Biochemist: A leucine sits beside two glutamates on a helix of our target, a DUF1805 domain-containing protein from a Candidatus Bathyarchaeota archaeon. The binder is a nanobody, numbered sequentially rather than by an antibody scheme.

The target is: MFEIDKFHIKGKSFQGVKVTLPDLPPLILIKGDRGFVMCGYLNLEVAEKLEATAAIVSGVNNFDDVLNAKIKSATTKANELGLEPGKVVKEVIENLNY

The starting nanobody is: QVQLQESGGGLVQAGGSLRLSCAGSGRTSGISYMAWFRQAPGKEREFVSSIVWSSGSTVYRDSVKGRFTIARDNAANAVYLQMNSLKPEDTAVYYCAAVDLKLAEAYWGQGTQVTVSS

Here is the predicted structure of the unmutated complex.
């Protein structure tokens, strides 16, 4: 199953994508204009090489879990926008939009 | 295991300069970037600057751009933060971090106090 949804956070629009996987935690992310937050399937080393604005959360099964999760790790460009280890996603995700 | 030791903190007047050092020991071959974070009393820790270990590419928090410079010394296994035009709002404990993006792990120093008086 594919789920696509929109969120408004502090007046800014974000898109979520969730893909259910057989007998595995879902592939799930929320994106803005300048970057995204994703579940633990994300390869951050690759994201850094591509100069992505990206952060990882873990233990998430739905979009609310992602928004309430603390960032585990992030690319250097994500840190610049305040998406830092230990920050709660919903409190900083607005920085992914202009 | 990476062990990090910060130094160079202290008391300085506004407009002054300090140079922070972070010396790393142990395994460093898996480190993707090194970074400085800071935490003021009663506030959450915040990113200051980072340097990608392999390329030397740098990132700065907007409020320190043009005033702070991060640099690396691969031979000394160290990173430095040159802080110029210091303001009272720069007062914080400054932490060095070494980040392994492959393992999604960070190794932290114990911090060094920077106090900027007006």
């Amino acid at each position: 199953m594919f789920e696509i949804d929109k969120f408004h956070i502090k007046g800014k629009s974000f898109q979520g994508v969730k893909v259910t996987l057989p007998d595995l935690p879902p592939l799930i992310l929320i994106k803005g204009d300048r970057g995204f937050v994703m579940c633990g399937y994300l390869n951050l080393e690759v994201a850094e090489k591509l100069e992505a604005t990206a952060a990882i959360v873990s233990g998430v099964n739905n979009f609310d879990d992602v928004l309430n999760a603390k960032i585990k790790s992030a690319t250097t460009k994500a840190n610049e926008l305040g998406l830092e280890p230990g920050k709660v996603v919903k409190e900083v995700i607005e920085n992914l939009n202009y | 295991q990476v062990q990090l030791q910060e130094s160079g903190g202290g008391l300085v007047q506004a407009g002054g300069s300090l140079r922070l050092s972070c010396a790393g020991s142990g395994r460093t071959s898996g480190i993707s970037y090194m970074a400085w974070f800071r935490q003021a009393p009663g506030k959450e820790r915040e990113f200051v600057s980072s340097i990608v270990w392999s390329s030397g590419s740098t990132v700065y928090r907007d409020s320190v751009k043009g005033r702070f410079t991060i640099a690396r010394d691969n031979a000394a296994n160290a990173v430095y933060l040159q802080m110029n035009s210091l303001k009272p709002e720069d007062t914080a404990v400054y932490y060095c971090a070494a980040v392994d993006l492959k393992l999604a792990e960070a190794y932290w120093g114990q911090g060094t106090q920077v106090t900027v008086s007006s």

Structural biologist: That leucine is the target's L44, beside E45 and E48. Every structure and binding effect we discuss is computed, not measured. Each round modifies the template, our best design so far.

Biochemist: Is binding enhanced by Y to W at position 33 and V to G at 59?

Structural biologist: No, predicted binding is greatly diminished. The nanobody's Y33, in CDR1, rests against target T76 and hydrogen-bonds to N79 and the A74 backbone, while V59, in CDR2, meets target E80. The variant has no reliable placement, and either substitution could be responsible.

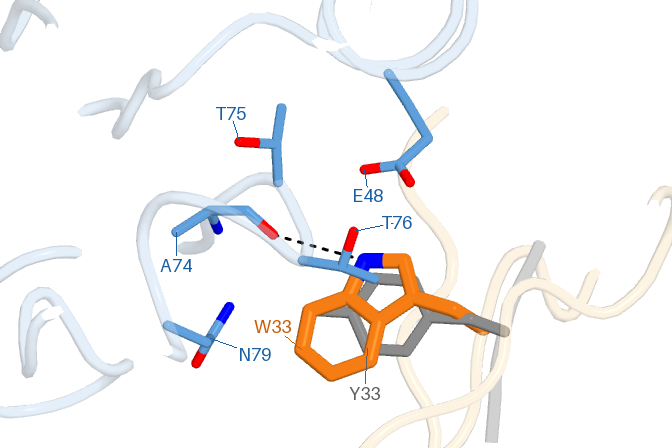
Y to W at 33 near target A74, T76 and N79, with old side chains gray, new ones orange and target residues blue. Dashes in these pictures mark polar contacts in a single prediction; the text follows the consensus of the predictions, so the two can differ.

Biochemist: Are L to R at 103 and E to D at 105, in CDR3, favourable?

Structural biologist: Yes, the prediction is favourable, and this becomes the template. Neither old residue has a steady contact, and of the new ones only R103 grazes target K72. The contacts don't explain the gain.

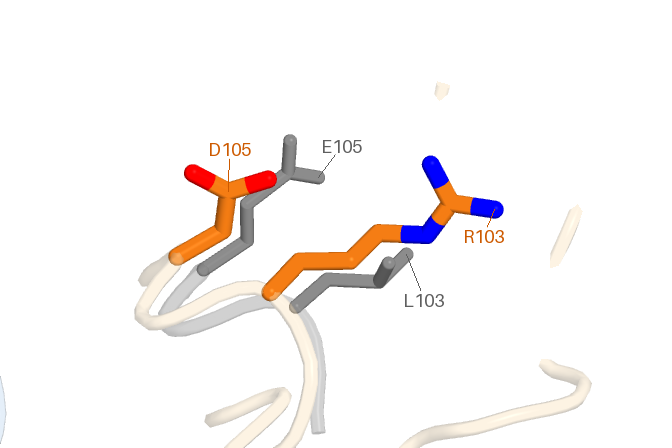
L to R at 103 and E to D at 105, with no target residue near enough to draw.

Biochemist: Does K to R at 102, also in CDR3, bind more strongly?

Structural biologist: Yes, it is predicted to, so we keep it. Arginine preserves the positive charge beside target E45, though it touches more lightly than lysine. Framework F37 gains contact with target P85, so the benefit may be indirect.

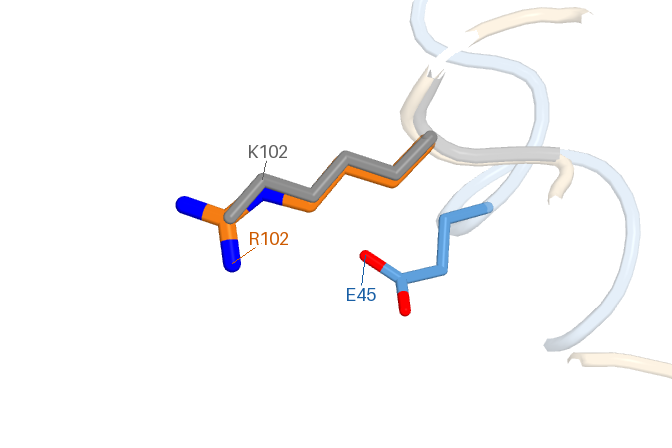
K to R at 102 beside target E45.

Biochemist: Do V to L at 52, in CDR2, and L to S at 101, in CDR3, enhance binding?

Structural biologist: No, computed binding drops sharply. V52 only brushes target E48 and T76, but L101 lies against L44, E45 and E48. The variant finds no dependable pose. Serine may be too small and polar for that patch, though the substitutions aren't separated.

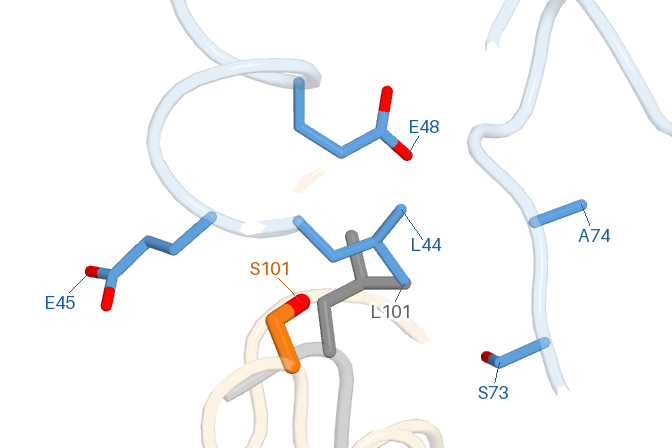
L to S at 101 near target L44, E45 and E48.

Biochemist: Is G to S at 30, in CDR1, favourable with V to S at 52?

Structural biologist: No, the prediction is strongly unfavourable. G30 has no steady contact, V52 has only light ones, and the variant cannot be placed with confidence. Losing glycine's flexibility or valine's nonpolar bulk could matter.

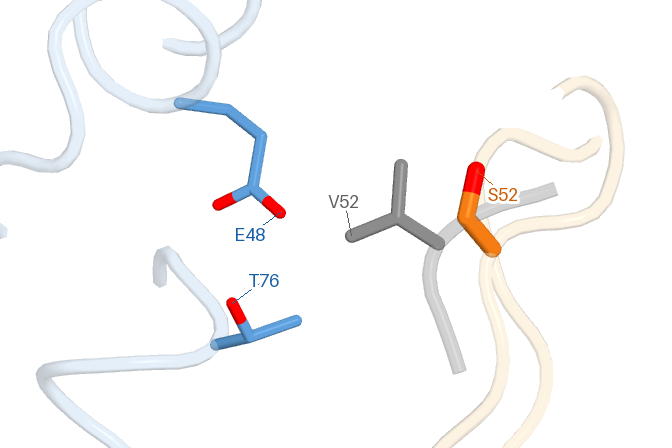
V to S at 52 near target E48 and T76.

Biochemist: Does L to T at 101, with R to T at 103, bind more strongly?

Structural biologist: No, it is predicted to bind far more weakly, again without a trustworthy pose. R103 only grazes target K72, so I suspect position 101, where threonine lacks leucine's nonpolar reach toward target L44.

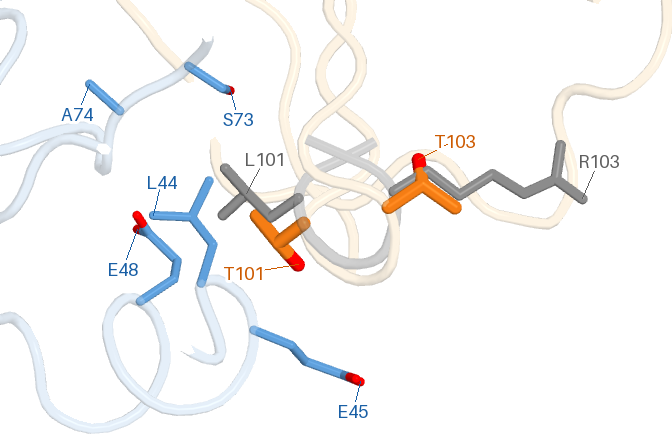
L to T at 101 and R to T at 103, with target L44, E45 and E48.

Biochemist: Is binding enhanced by Y to N at 33 and V to I at 52?

Structural biologist: No, modelled binding is much diminished. N33 loses tyrosine's hydrogen bonds and merely skims target E48 and T76. I52 keeps only a light touch on E48, and the nanobody's V59 loses contact with T76. That side of the interface seems to loosen.

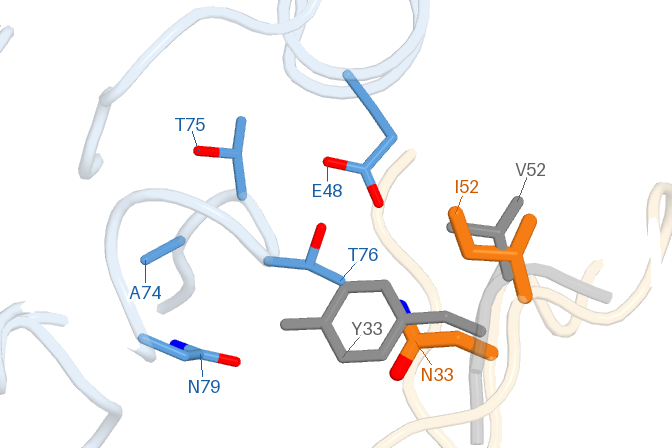
Y to N at 33 and V to I at 52, with target E48, A74, T76 and N79.

Biochemist: Are W to L at 53, in CDR2, and A to T at 106, in CDR3, favourable?

Structural biologist: Yes, predicted favourable, and both join the template. Neither residue at 53 has a steady contact. T106 lightly reaches target K72, S73 and P85, which alanine doesn't. That may help, but we can't assign the credit.

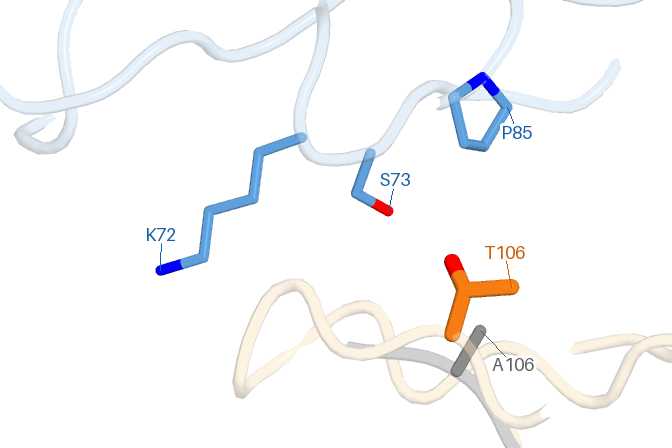
A to T at 106 near target K72, S73 and P85.

Biochemist: Do R to K at 102 and T to F at 106 strengthen binding?

Structural biologist: No, predicted binding is far weaker, with no credible pose. The template's R102 now rests against target E45, and lysine undoes an earlier gain. Phenylalanine may also crowd target K72, S73 and P85, which threonine just reaches.

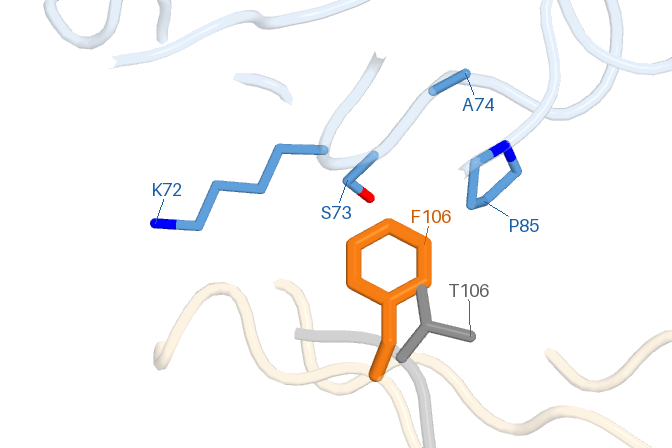
T to F at 106, laid onto the template's pose, near target K72, S73 and P85.

Biochemist: Is binding enhanced by Y to N at 33 and L to M at 101?

Structural biologist: No, it falls steeply in the prediction. M101 keeps leucine's partners, and N33 trades tyrosine's hydrogen bonds for ones to target E48 and T76. T106 and W108 settle against target P85, but K65 loses its salt bridge to target E80, R102 leaves target E45, and framework E44 leaves target K87. New hydrogen bonds needn't mean a better fit.

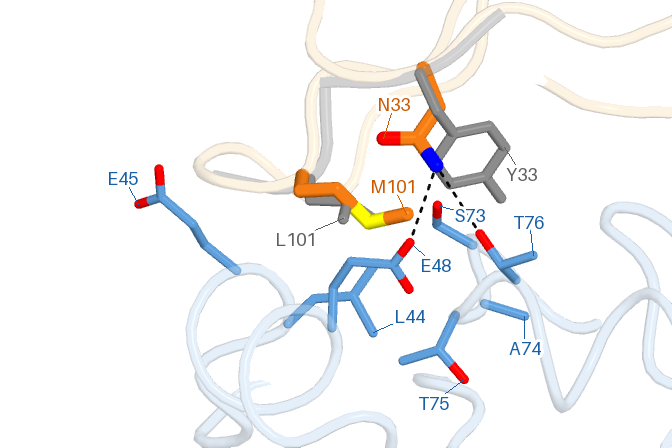
Y to N at 33 and L to M at 101, with target L44, E45, E48 and T76.

Biochemist: Is V to I at 52 favourable with L to N at 101?

Structural biologist: No, it is computed to be very unfavourable. I52 presses on target E48 more firmly than valine, but N101 loses E48, keeping L44 and E45. A polar amide is probably a poor neighbour for the target's leucine.

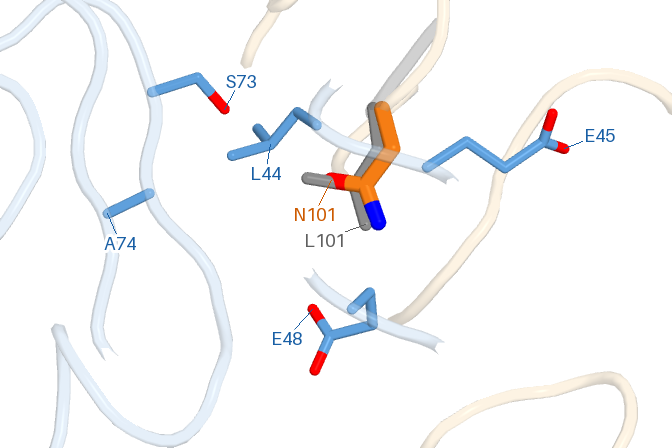
L to N at 101 near target L44, E45 and E48.

Biochemist: Does Y to L at 33, with V to Q at 99 in CDR3, bind more strongly?

Structural biologist: No, much more weakly, by prediction. Where V99 brushes target S73, glutamine hydrogen-bonds to S73, N79 and the A74 backbone, taking over tyrosine's bonding partners while L33 touches only lightly. A104 and T106 gain contacts, but framework F37, E44 and F47 lose target P85, K87 and E84, respectively. Those losses may outweigh the gains.

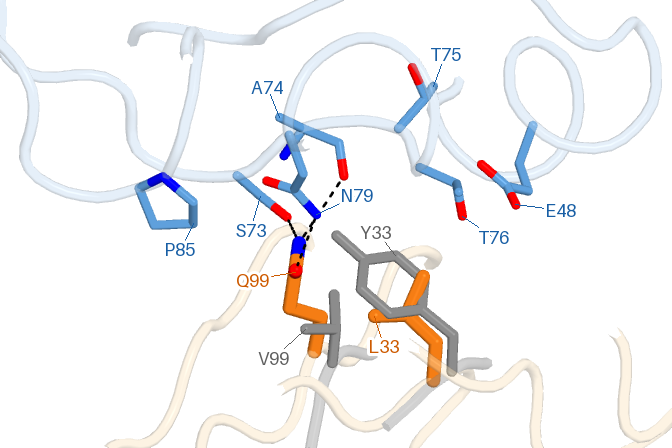
Y to L at 33 and V to Q at 99, with target S73, A74, T76 and N79.

Biochemist: Is binding enhanced by Y to M at 33 and V to G at 59?

Structural biologist: Yes, predicted binding is enhanced, giving a new template. M33 gives up tyrosine's hydrogen bonds and skims target E48, A74 and T76, while G59 touches T76 and E80 less than valine does. Yet V52 settles against target E48, A104 meets target I56, and Y60's backbone hydrogen-bonds to E80. That glutamate loses its salt bridge with K65, but also the repulsion from D62. Slimmer side chains may let the nanobody reseat.

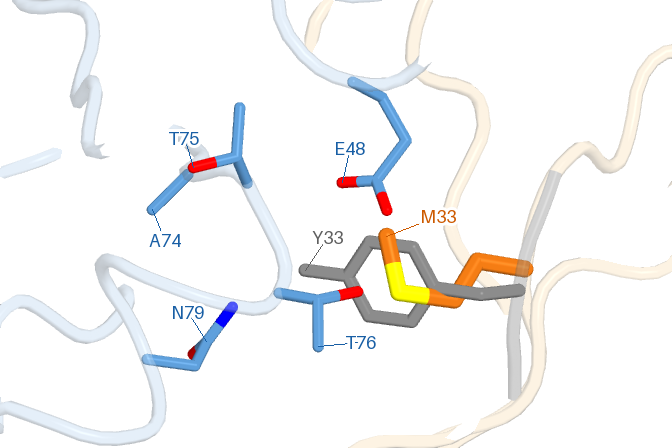
Y to M at 33 near target E48, A74, T76 and N79.

Biochemist: Are M to W at 33 and A to Q at 104, in CDR3, favourable?

Structural biologist: No, the prediction is heavily unfavourable, and the pose is uncertain. A104 fits against target I56 and K72, perhaps leaving no room for glutamine. Tryptophan is much bulkier than methionine, and it also features in the first round's loss.

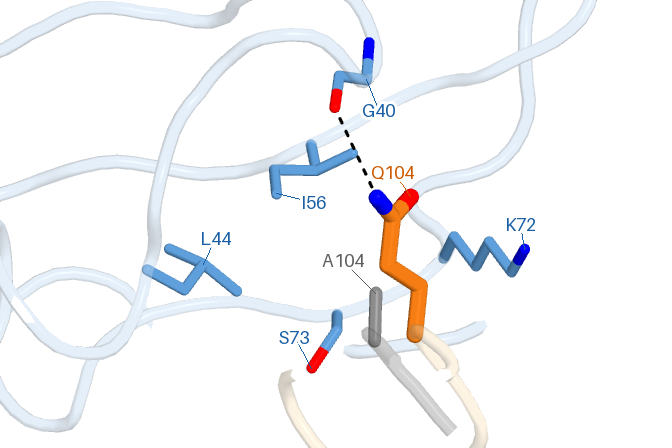
A to Q at 104 near target I56 and K72.

Biochemist: Does G to V at 59 alone bind more strongly?

Structural biologist: No, predicted binding is far weaker, with no convincing placement. This isolates glycine's value beside target T76 and E80. Valine is tolerated in the earlier templates with Y33, so the need for glycine seems to depend on context.

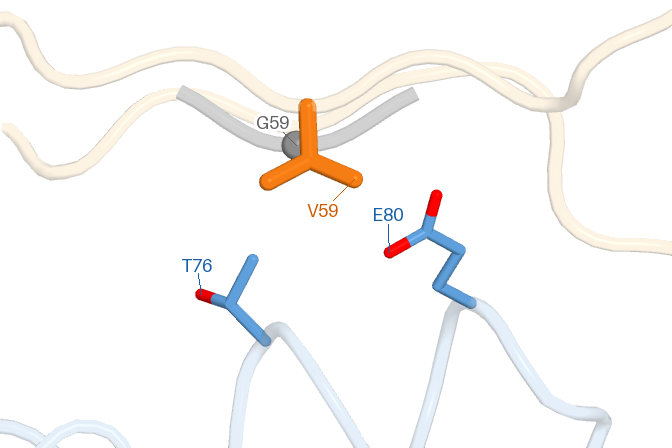
G to V at 59 near target T76 and E80.

Biochemist: Is binding enhanced by M to Y at 33 and V to S at 52?

Structural biologist: No, modelled binding is plainly diminished. Tyrosine regains its contacts with target A74, T76 and N79, but S52 loses valine's hold on E48. Y60's backbone bond to E80 and A104's contact with I56 go too, suggesting the reseating is partly undone.

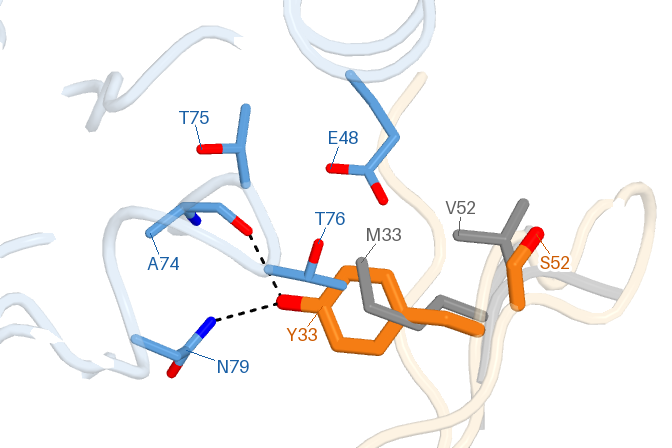
M to Y at 33 and V to S at 52, with target E48, A74, T76 and N79.

Biochemist: Is D to Q at 105 favourable?

Structural biologist: It is predicted to be neutral, so the template stays. D105 grazes target K72 and glutamine has no steady contact, suggesting that this charge contributes little.

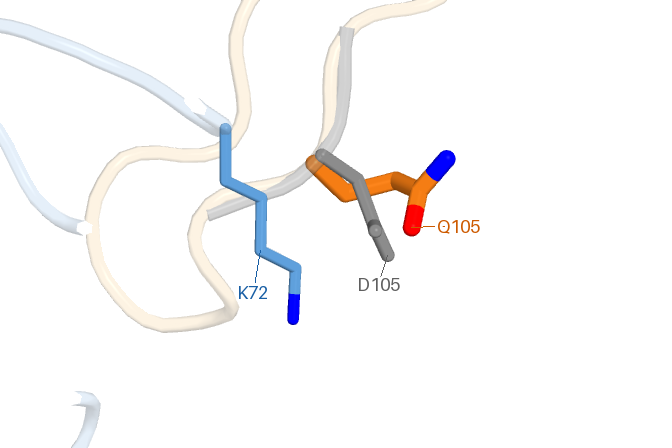
D to Q at 105 near target K72.

Biochemist: Do R to V at 103 and A to V at 104 strengthen binding?

Structural biologist: No, it is predicted to be far weaker. V103 loses arginine's faint touch on target K72, while V104 keeps alanine's partners, I56 and K72. Branching at 104 may strain the fit, but the contacts don't explain so large a loss.

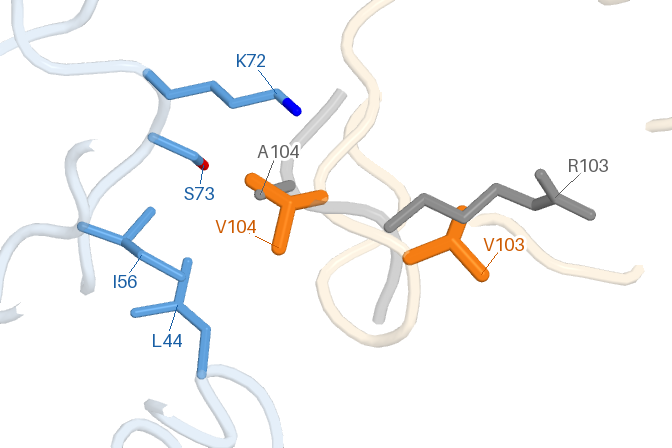
R to V at 103 and A to V at 104, with target I56 and K72.

Biochemist: Which design is best overall?

Structural biologist: The template from round thirteen, carrying M33, L53, G59, R102, R103, D105 and T106. It has a confidently modelled interface and is predicted to bind far better than the start.

Its sequence is: QVQLQESGGGLVQAGGSLRLSCAGSGRTSGISMMAWFRQAPGKEREFVSSIVLSSGSTGYRDSVKGRFTIARDNAANAVYLQMNSLKPEDTAVYYCAAVDLRRADTYWGQGTQVTVSS

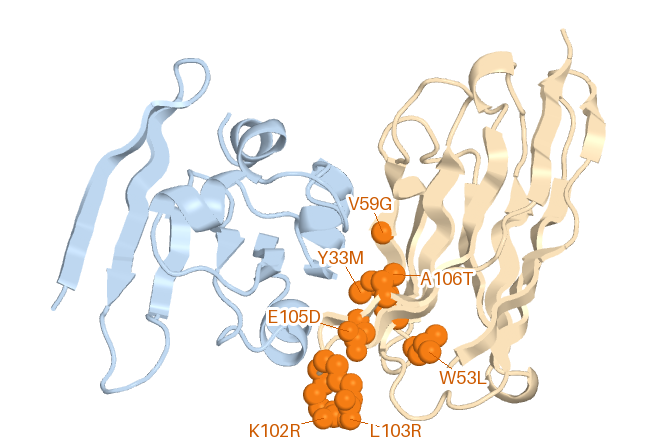
The final complex, with the target pale blue, the nanobody pale orange and side chains that differ from the start as orange spheres.

Biochemist: What does this target want from a binder?

Structural biologist: The predictions favour nonpolar L101 against target L44, E45 and E48, with V52 also at E48, arginine at 102 beside E45, and small A104 against I56 and K72. The framework carries much of the rest: aromatic F37 and F47 cover target N79, E80, E84 and P85 between them, while R45 and Y60 hydrogen-bond through backbone atoms. Flexible methionine at 33 is favoured together with glycine at 59.

They disfavour polar residues at 101, serine at 52, tryptophan or asparagine at 33, larger residues at 104 and phenylalanine at 106, though all these appear only in paired substitutions. They also argue against gaining hydrogen bonds at the expense of the framework's fit.